User: Which surface does this 76-residue minibinder cover on its target, the NIF system FeS cluster assembly NifU C-terminal domain-containing protein from Verrucomicrobiota?

Target sequence: MNRRALTPKVRDALRQLASGPQDMRDDALLELINTELKKLPIEDITYVRDRVRFSCPPCPMVQSVVLMLDGLIEVKSLAL

Starting binder: LLPAVIRKYFRRSGGNAELLKAFLKFAAQEVEQQGDNSAEARRDRALLRRLTRIAEAGISPAELARRVERALDEAQ

Structure prediction before any mutation:
């Protein structure tokens, strides 16, 4: 279910990306993906990706987040 | 196929070594968790090891792109 993807850490990351995406470090992004997102079903990861794409400014950091989440979705699709 | 997924990701990232390293880590974890011993799975694991060595080599972006694309072509 999509609501389980919005843990406190994920919500905080979405707020940061929406308000000041250049302050998010690459290592913080990778940590978030590794601890909160990679284990989720594809539909939940897709939900988070869409939230970032449509709710955050289109800067290089946001594009990197969308790209990584797209990649994670595709890798998980191959495992099914 | 895994080579096609990696190629798409790498090209969309603009040939970024750090993003490639992170992606390869995720892909390796997924392939390892499957526990598959098929010929395709063995080729996928070998490709991931090779690309990881390339991404960690500290080479220029142009050289990285050349080596990554060659490795992907050879994996098909």
């Amino acid at each position: 279910m999509n609501r389980r993807a919005l843990t406190p850490k994920v919500r905080d990351a979405l707020r940061q990306l929406a308000s000041g995406p250049q302050d998010m470090r690459d290592d913080a992004l990778l940590e978030l993906i590794n601890t909160e997102l990679k284990k989720l079903p594809i539909e939940d990861i897709t939900y988070v990706r869409d939230r970032v794409r449509f709710s955050c400014p289109p800067c290089p950091m946001v594009q990197s987040v969308v790209l990584m989440l797209d990649g994670l979705i595709e890798v998980k699709s191959l495992a099914l | 196929l895994l080579p096609a997924v990696i190629r798409k990701y790498f090209r969309r990232s603009g040939g970024n070594a750090e993003l490639l390293k992170a992606f390869l880590k995720f892909a390796a974890q997924e392939v390892e968790q499957q526990g598959d011993n098929s010929a395709e799975a063995r080729r996928d694991r070998a490709l991931l090891r090779r690309l990881t060595r390339i991404a960690e080599a500290g080479i220029s972006p142009a050289e990285l792109a050349r080596r990554v694309e060659r490795a992907l072509d050879e994996a098909q």

Advisor: It covers a mostly helical face. Binder helix 1 lies along target L67, M68, D70, E74 and L78, while helix 2 meets target L30, I33, G71, V75, A79 and the loop residue K38. All structures and binding outcomes here are computed predictions, not laboratory measurements.

User: Is the binder change L19E enhancing, neutral or detrimental for affinity?

Advisor: Detrimental, by prediction. L19 in helix 2 only grazes target S64, L67 and M68, and the variant cannot be placed reliably. A charge may be unwelcome beside that largely nonpolar patch.

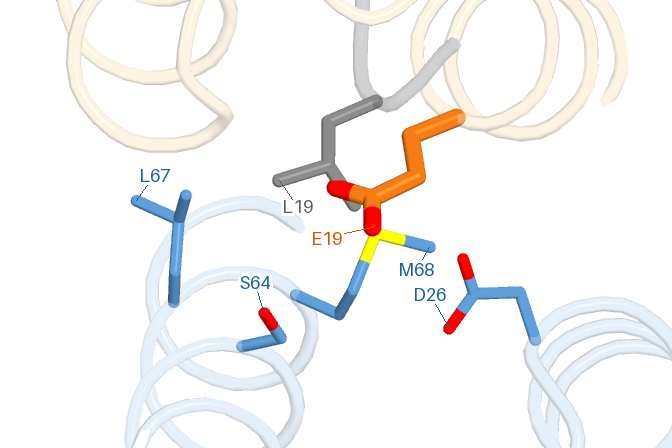
Binder L19E near target S64, L67 and M68, with the old side chain gray, the new one orange and target residues blue. In every panel, a dashed line is a polar contact in that particular model; the text follows the consensus of the predictions, so the two can differ.

User: What do Y9I and F26W together do to affinity?

Advisor: They are predicted to lower it. Y9 in helix 1 rests on target L67 and M68, and F26 in helix 2 on target I33 and K38. The new arrangement is uncertain, and either losing one ring or enlarging the other could be responsible.

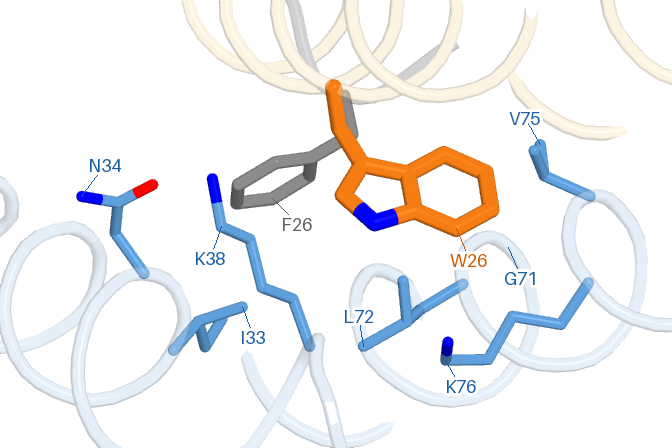
Binder F26W, laid onto the earlier pose, near target I33, N34 and K38.

User: True or false: K8A weakens binding.

Advisor: True, as modelled. K8 in helix 1 lies against target E74 and forms a salt bridge with it. No dependable pose emerges for the variant, but alanine cannot supply that charge pair, which plausibly explains the loss.

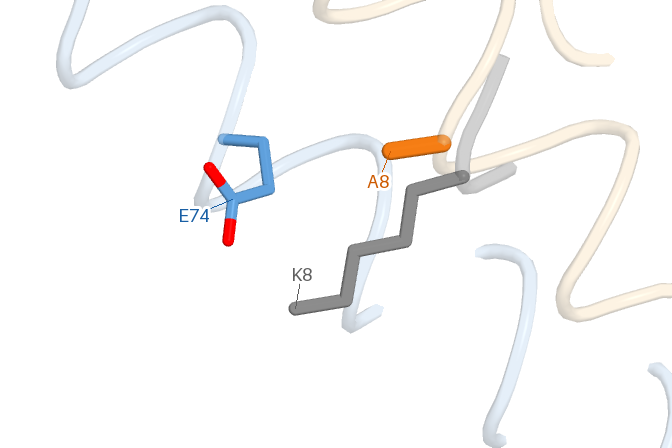
Binder K8A beside target E74.

User: Evaluate F23T: better binder, worse or equivalent?

Advisor: Worse in the prediction, so the start remains the parent sequence. F23 in helix 2 covers target G71 and V75. Glycine leaves room for a ring, which small, polar threonine probably cannot fill, though the variant's placement is unresolved.

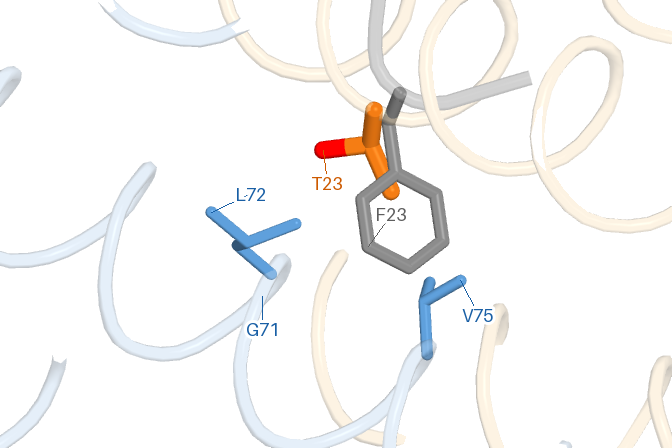
Binder F23T near target G71, L72 and V75.

User: How would you classify L1S?

Advisor: Strongly enhancing for predicted affinity, and it enters the parent sequence. Leucine and serine alike only brush target L78 from this terminal loop. Elsewhere, binder F23 gains contact with target M68, and binder E30 with target K76. The contacts at position 1 do not explain so large a gain.

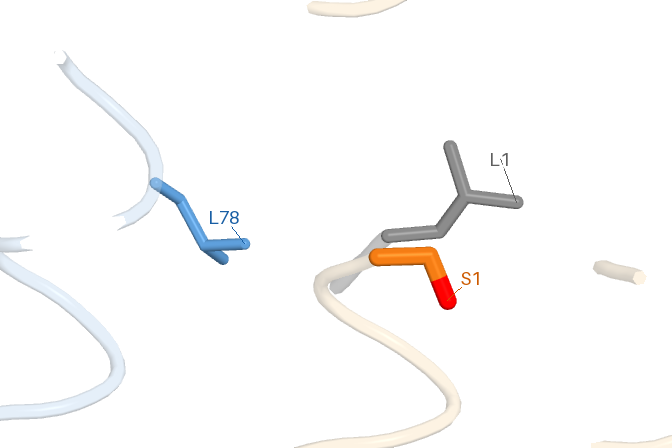
Binder L1S near target L78.

User: What happens to affinity with F26L and Q33R?

Advisor: Predicted affinity rises, and both helix 2 changes carry forward. Leucine keeps the ring's contacts with target I33, K38 and M68 but gives up N34. Binder Q33 has no steady partner, whereas arginine sits near target K76, an ordinarily unfavorable pairing of like charges. Leucine may fit more comfortably, but the trial isolates neither change.

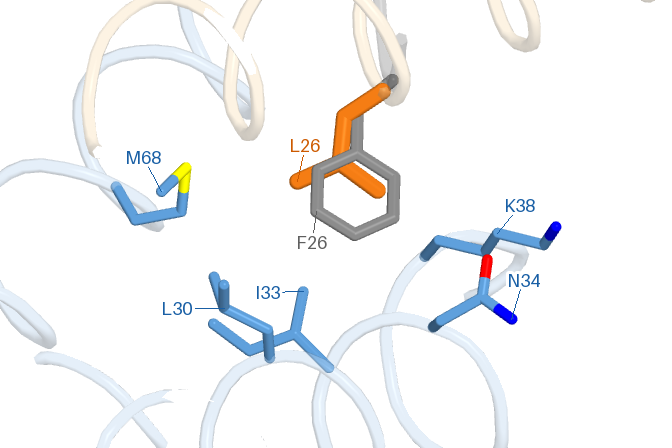
Binder F26L among target I33, N34, K38 and M68.

User: True or false: Y9E with E30F makes a weaker binder.

Advisor: True, it is predicted to be far weaker. Glutamate at binder position 9 only skims target L67, M68 and G71, losing the tyrosine's packing. Phenylalanine at position 30 in helix 2 adds contacts with target K38 and L72 but forfeits the parent sequence's salt bridge to target K76. Either loss could matter.

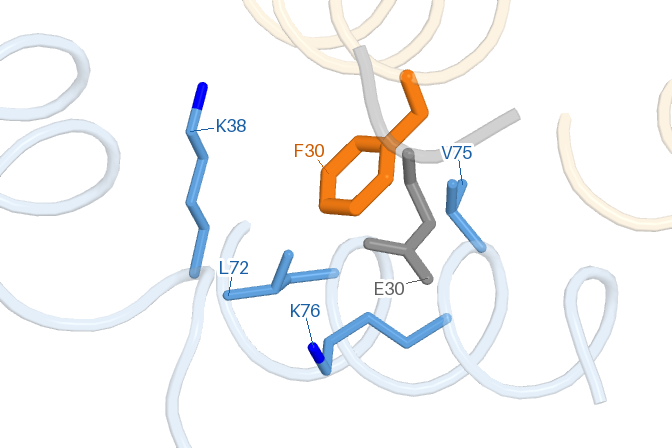
Binder E30F near target K38, L72, V75 and K76.

User: Is a binder with L26N and R33Q better, worse or equivalent?

Advisor: Much worse, as computed. Asparagine trades leucine's packing against target I33, K38 and M68 for a hydrogen bond to K38 and contact with V75. R33Q removes the like charge near target K76, while binder K8 loses its salt bridge. The new polar contact may be poor compensation for nonpolar packing, though the changes are not separated.

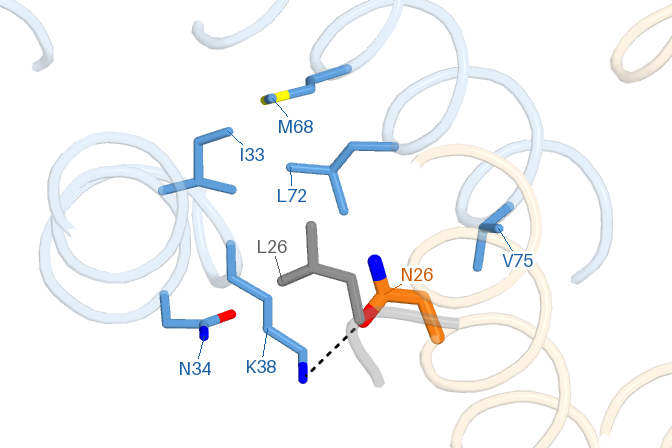
Binder L26N among target I33, K38, M68 and V75.

User: Classify L2I with E30W: enhancing, neutral or detrimental?

Advisor: Severely detrimental to modelled affinity. In the parent sequence, L2 in helix 1 leans on target L78, and E30 pairs with target K76. The variant has no trustworthy pose. Tryptophan cannot keep the salt bridge, and isoleucine's branching may also disturb the helix.

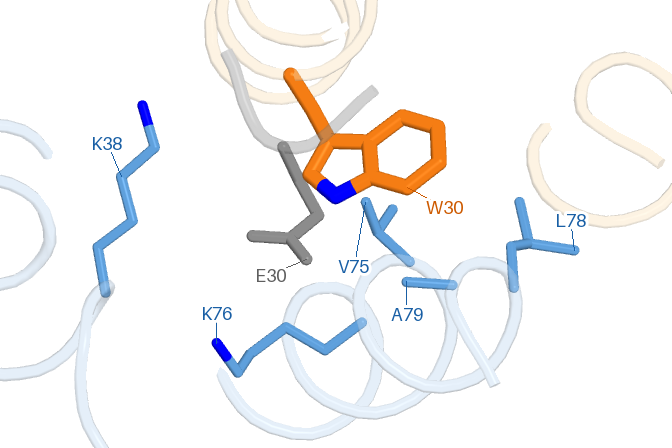
Binder E30W near target V75, K76 and A79.

User: What do R12K and E30H do to affinity?

Advisor: They lower it sharply in the prediction. Binder position 12 in helix 1 still touches target L67, and position 30 still touches target V75 and K76, but their respective salt bridges to D70 and K76 disappear. Lysine keeps arginine's charge, so reach or geometry may matter too.

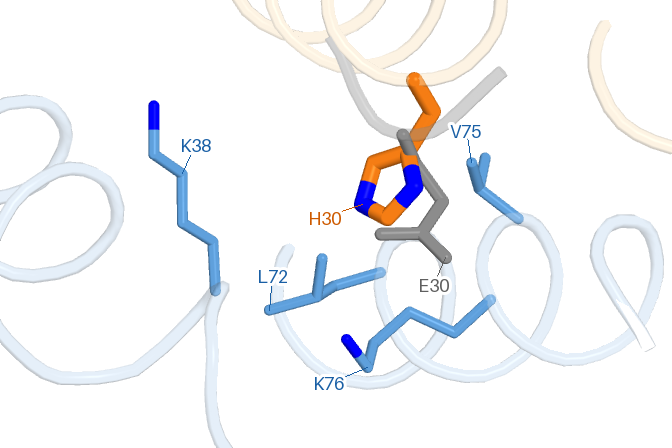
Binder E30H beside target V75 and K76.

User: True or false: A22H weakens the binder.

Advisor: False; predicted binding barely shifts, and the parent sequence keeps alanine. Both side chains meet target L30 from helix 2, so there seems to be room for histidine, although it finds no new partner.

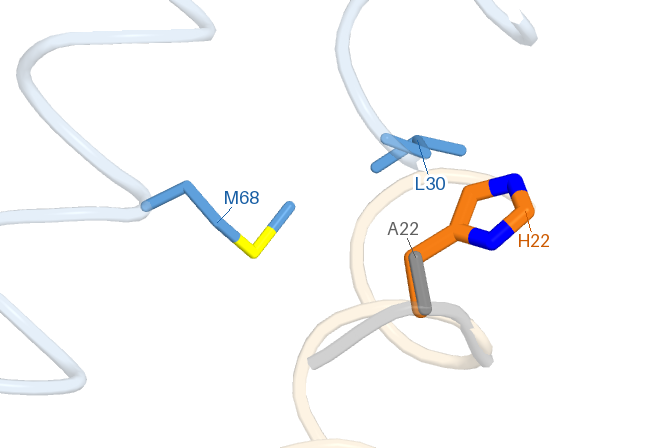
Binder A22H near target L30 and M68.

User: How do you evaluate S13F with E30I?

Advisor: As a far worse binder, by prediction. S13 in helix 1 hardly reaches target L67, whereas phenylalanine settles against L67 and M68. Isoleucine adds target L72 but loses the K76 salt bridge, and binder R12 loses its bridge to target D70. Extra nonpolar contact apparently fails to replace those pairs.

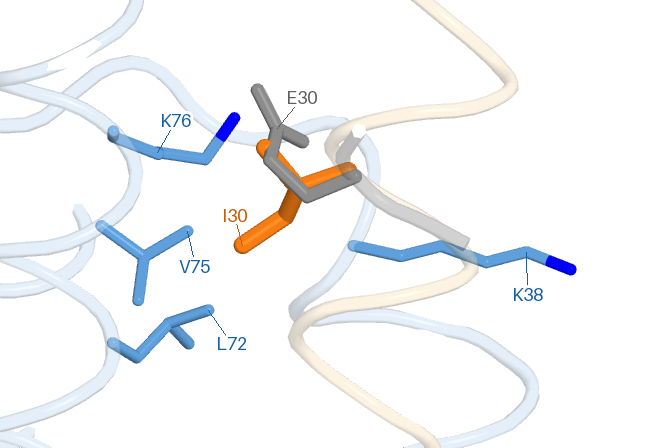
Binder E30I near target L72, V75 and K76.

User: Is F23Y enhancing, neutral or detrimental?

Advisor: Neutral as modelled, and it is not kept. Tyrosine preserves the ring's contacts with target M68, G71 and V75 and adds a hydrogen bond to the G71 backbone. That bond may merely repay the cost of taking the hydroxyl out of water.

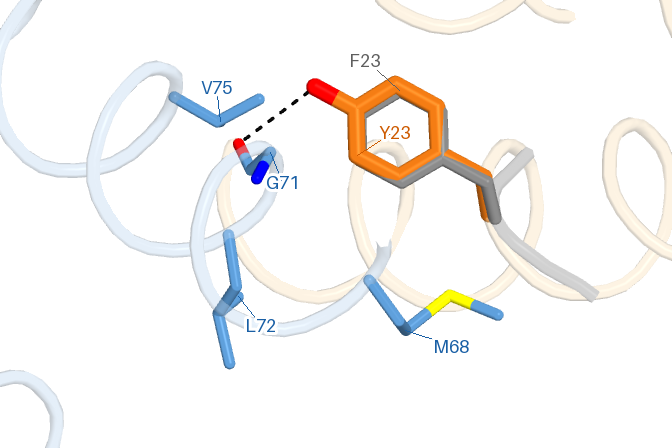
Binder F23Y against target M68, G71 and V75.

User: How does affinity respond to F23I and Q34I?

Advisor: It is expected to fall steeply. Isoleucine at binder position 23 loses target M68 and G71 and scarcely reaches V75, and binder L26 also loses M68. Position 34 in helix 2 contacts target A79 either way, making the missing ring the likelier cause, though unproven.

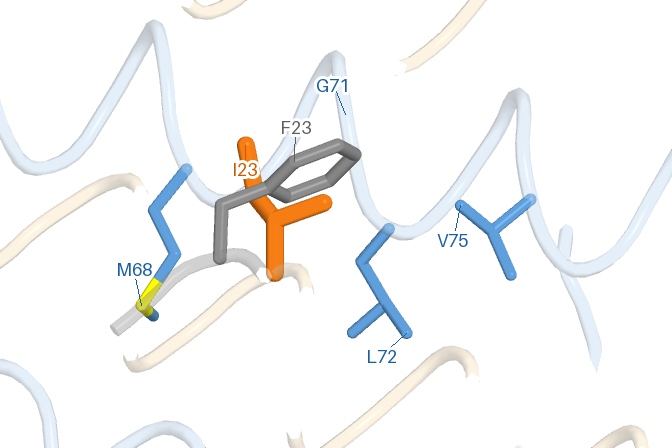
Binder F23I near target M68, G71 and V75.

User: True or false: F23I with E30D weakens binding.

Advisor: True, and the predicted loss is large. Aspartate keeps the salt bridge to target K76 but loses glutamate's packing against V75 and K76, while isoleucine only grazes target G71, L72 and V75. Binder R12 loses its bridge, and binder L26 parts from target I33 and M68. The smaller side chains may leave this face underfilled.

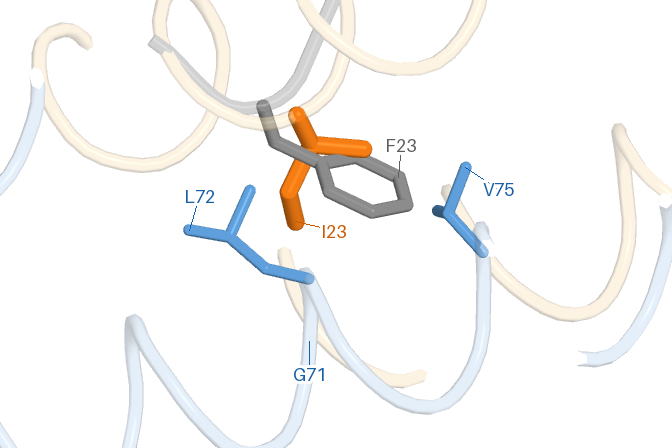
Binder F23I, with the old binder laid onto the new pose, near target G71, L72 and V75.

User: Evaluate Y9F with A22H: better, worse or equivalent?

Advisor: Better, by prediction, and both changes are kept. Binder position 9 still rests on target L67 and M68, and position 22 on target L30. Since A22H alone is neutral, the gain points to Y9F or the combination. The unchanged contacts do not explain it, though a ring without a hydroxyl may suit this nonpolar patch.

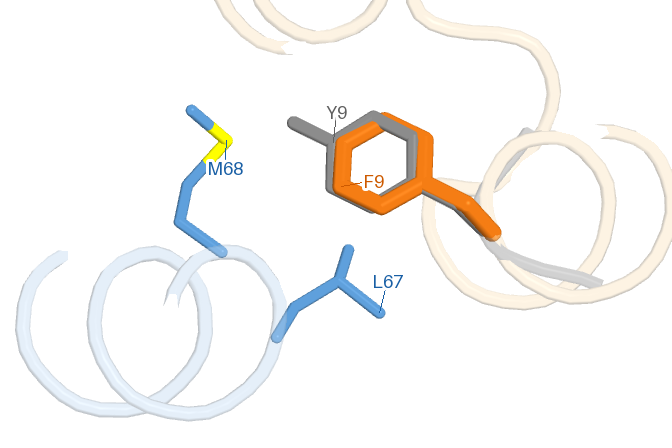
Binder Y9F against target L67 and M68.

User: Which design ranks best overall?

Advisor: The one carrying L1S, Y9F, A22H, F26L and Q33R. It has a confidently modelled interface and is predicted to bind far better than the start.

Its sequence: SLPAVIRKFFRRSGGNAELLKHFLKLAAQEVERQGDNSAEARRDRALLRRLTRIAEAGISPAELARRVERALDEAQ

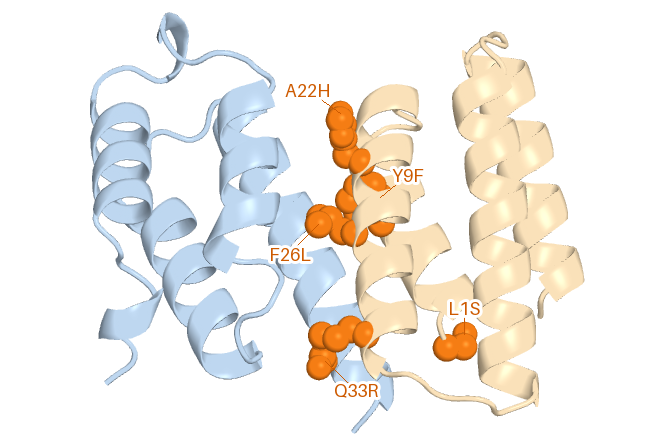
The whole final complex, with the target pale blue, the binder pale orange and side chains that differ from the start as orange spheres.

User: What does this target want from a binder?

Advisor: The predictions favor a nonpolar center: binder F9 on target L67 and M68, phenylalanine or tyrosine at binder position 23 over target G71 and V75, and binder L26 against target I33, K38 and M68. Around it, they favor salt bridges from binder K8, R12 and E30 to target E74, D70 and K76, respectively. Serine is preferred to leucine at binder position 1, while position 22 accepts alanine or histidine.

On the binder, they disfavor glutamate at 19, losing the ring at 23 and removing the charge at 8. Paired changes, where blame is less certain, also argue against losing the ring at 9, placing asparagine or tryptophan at 26, and replacing R12 or E30, even with side chains of the same charge.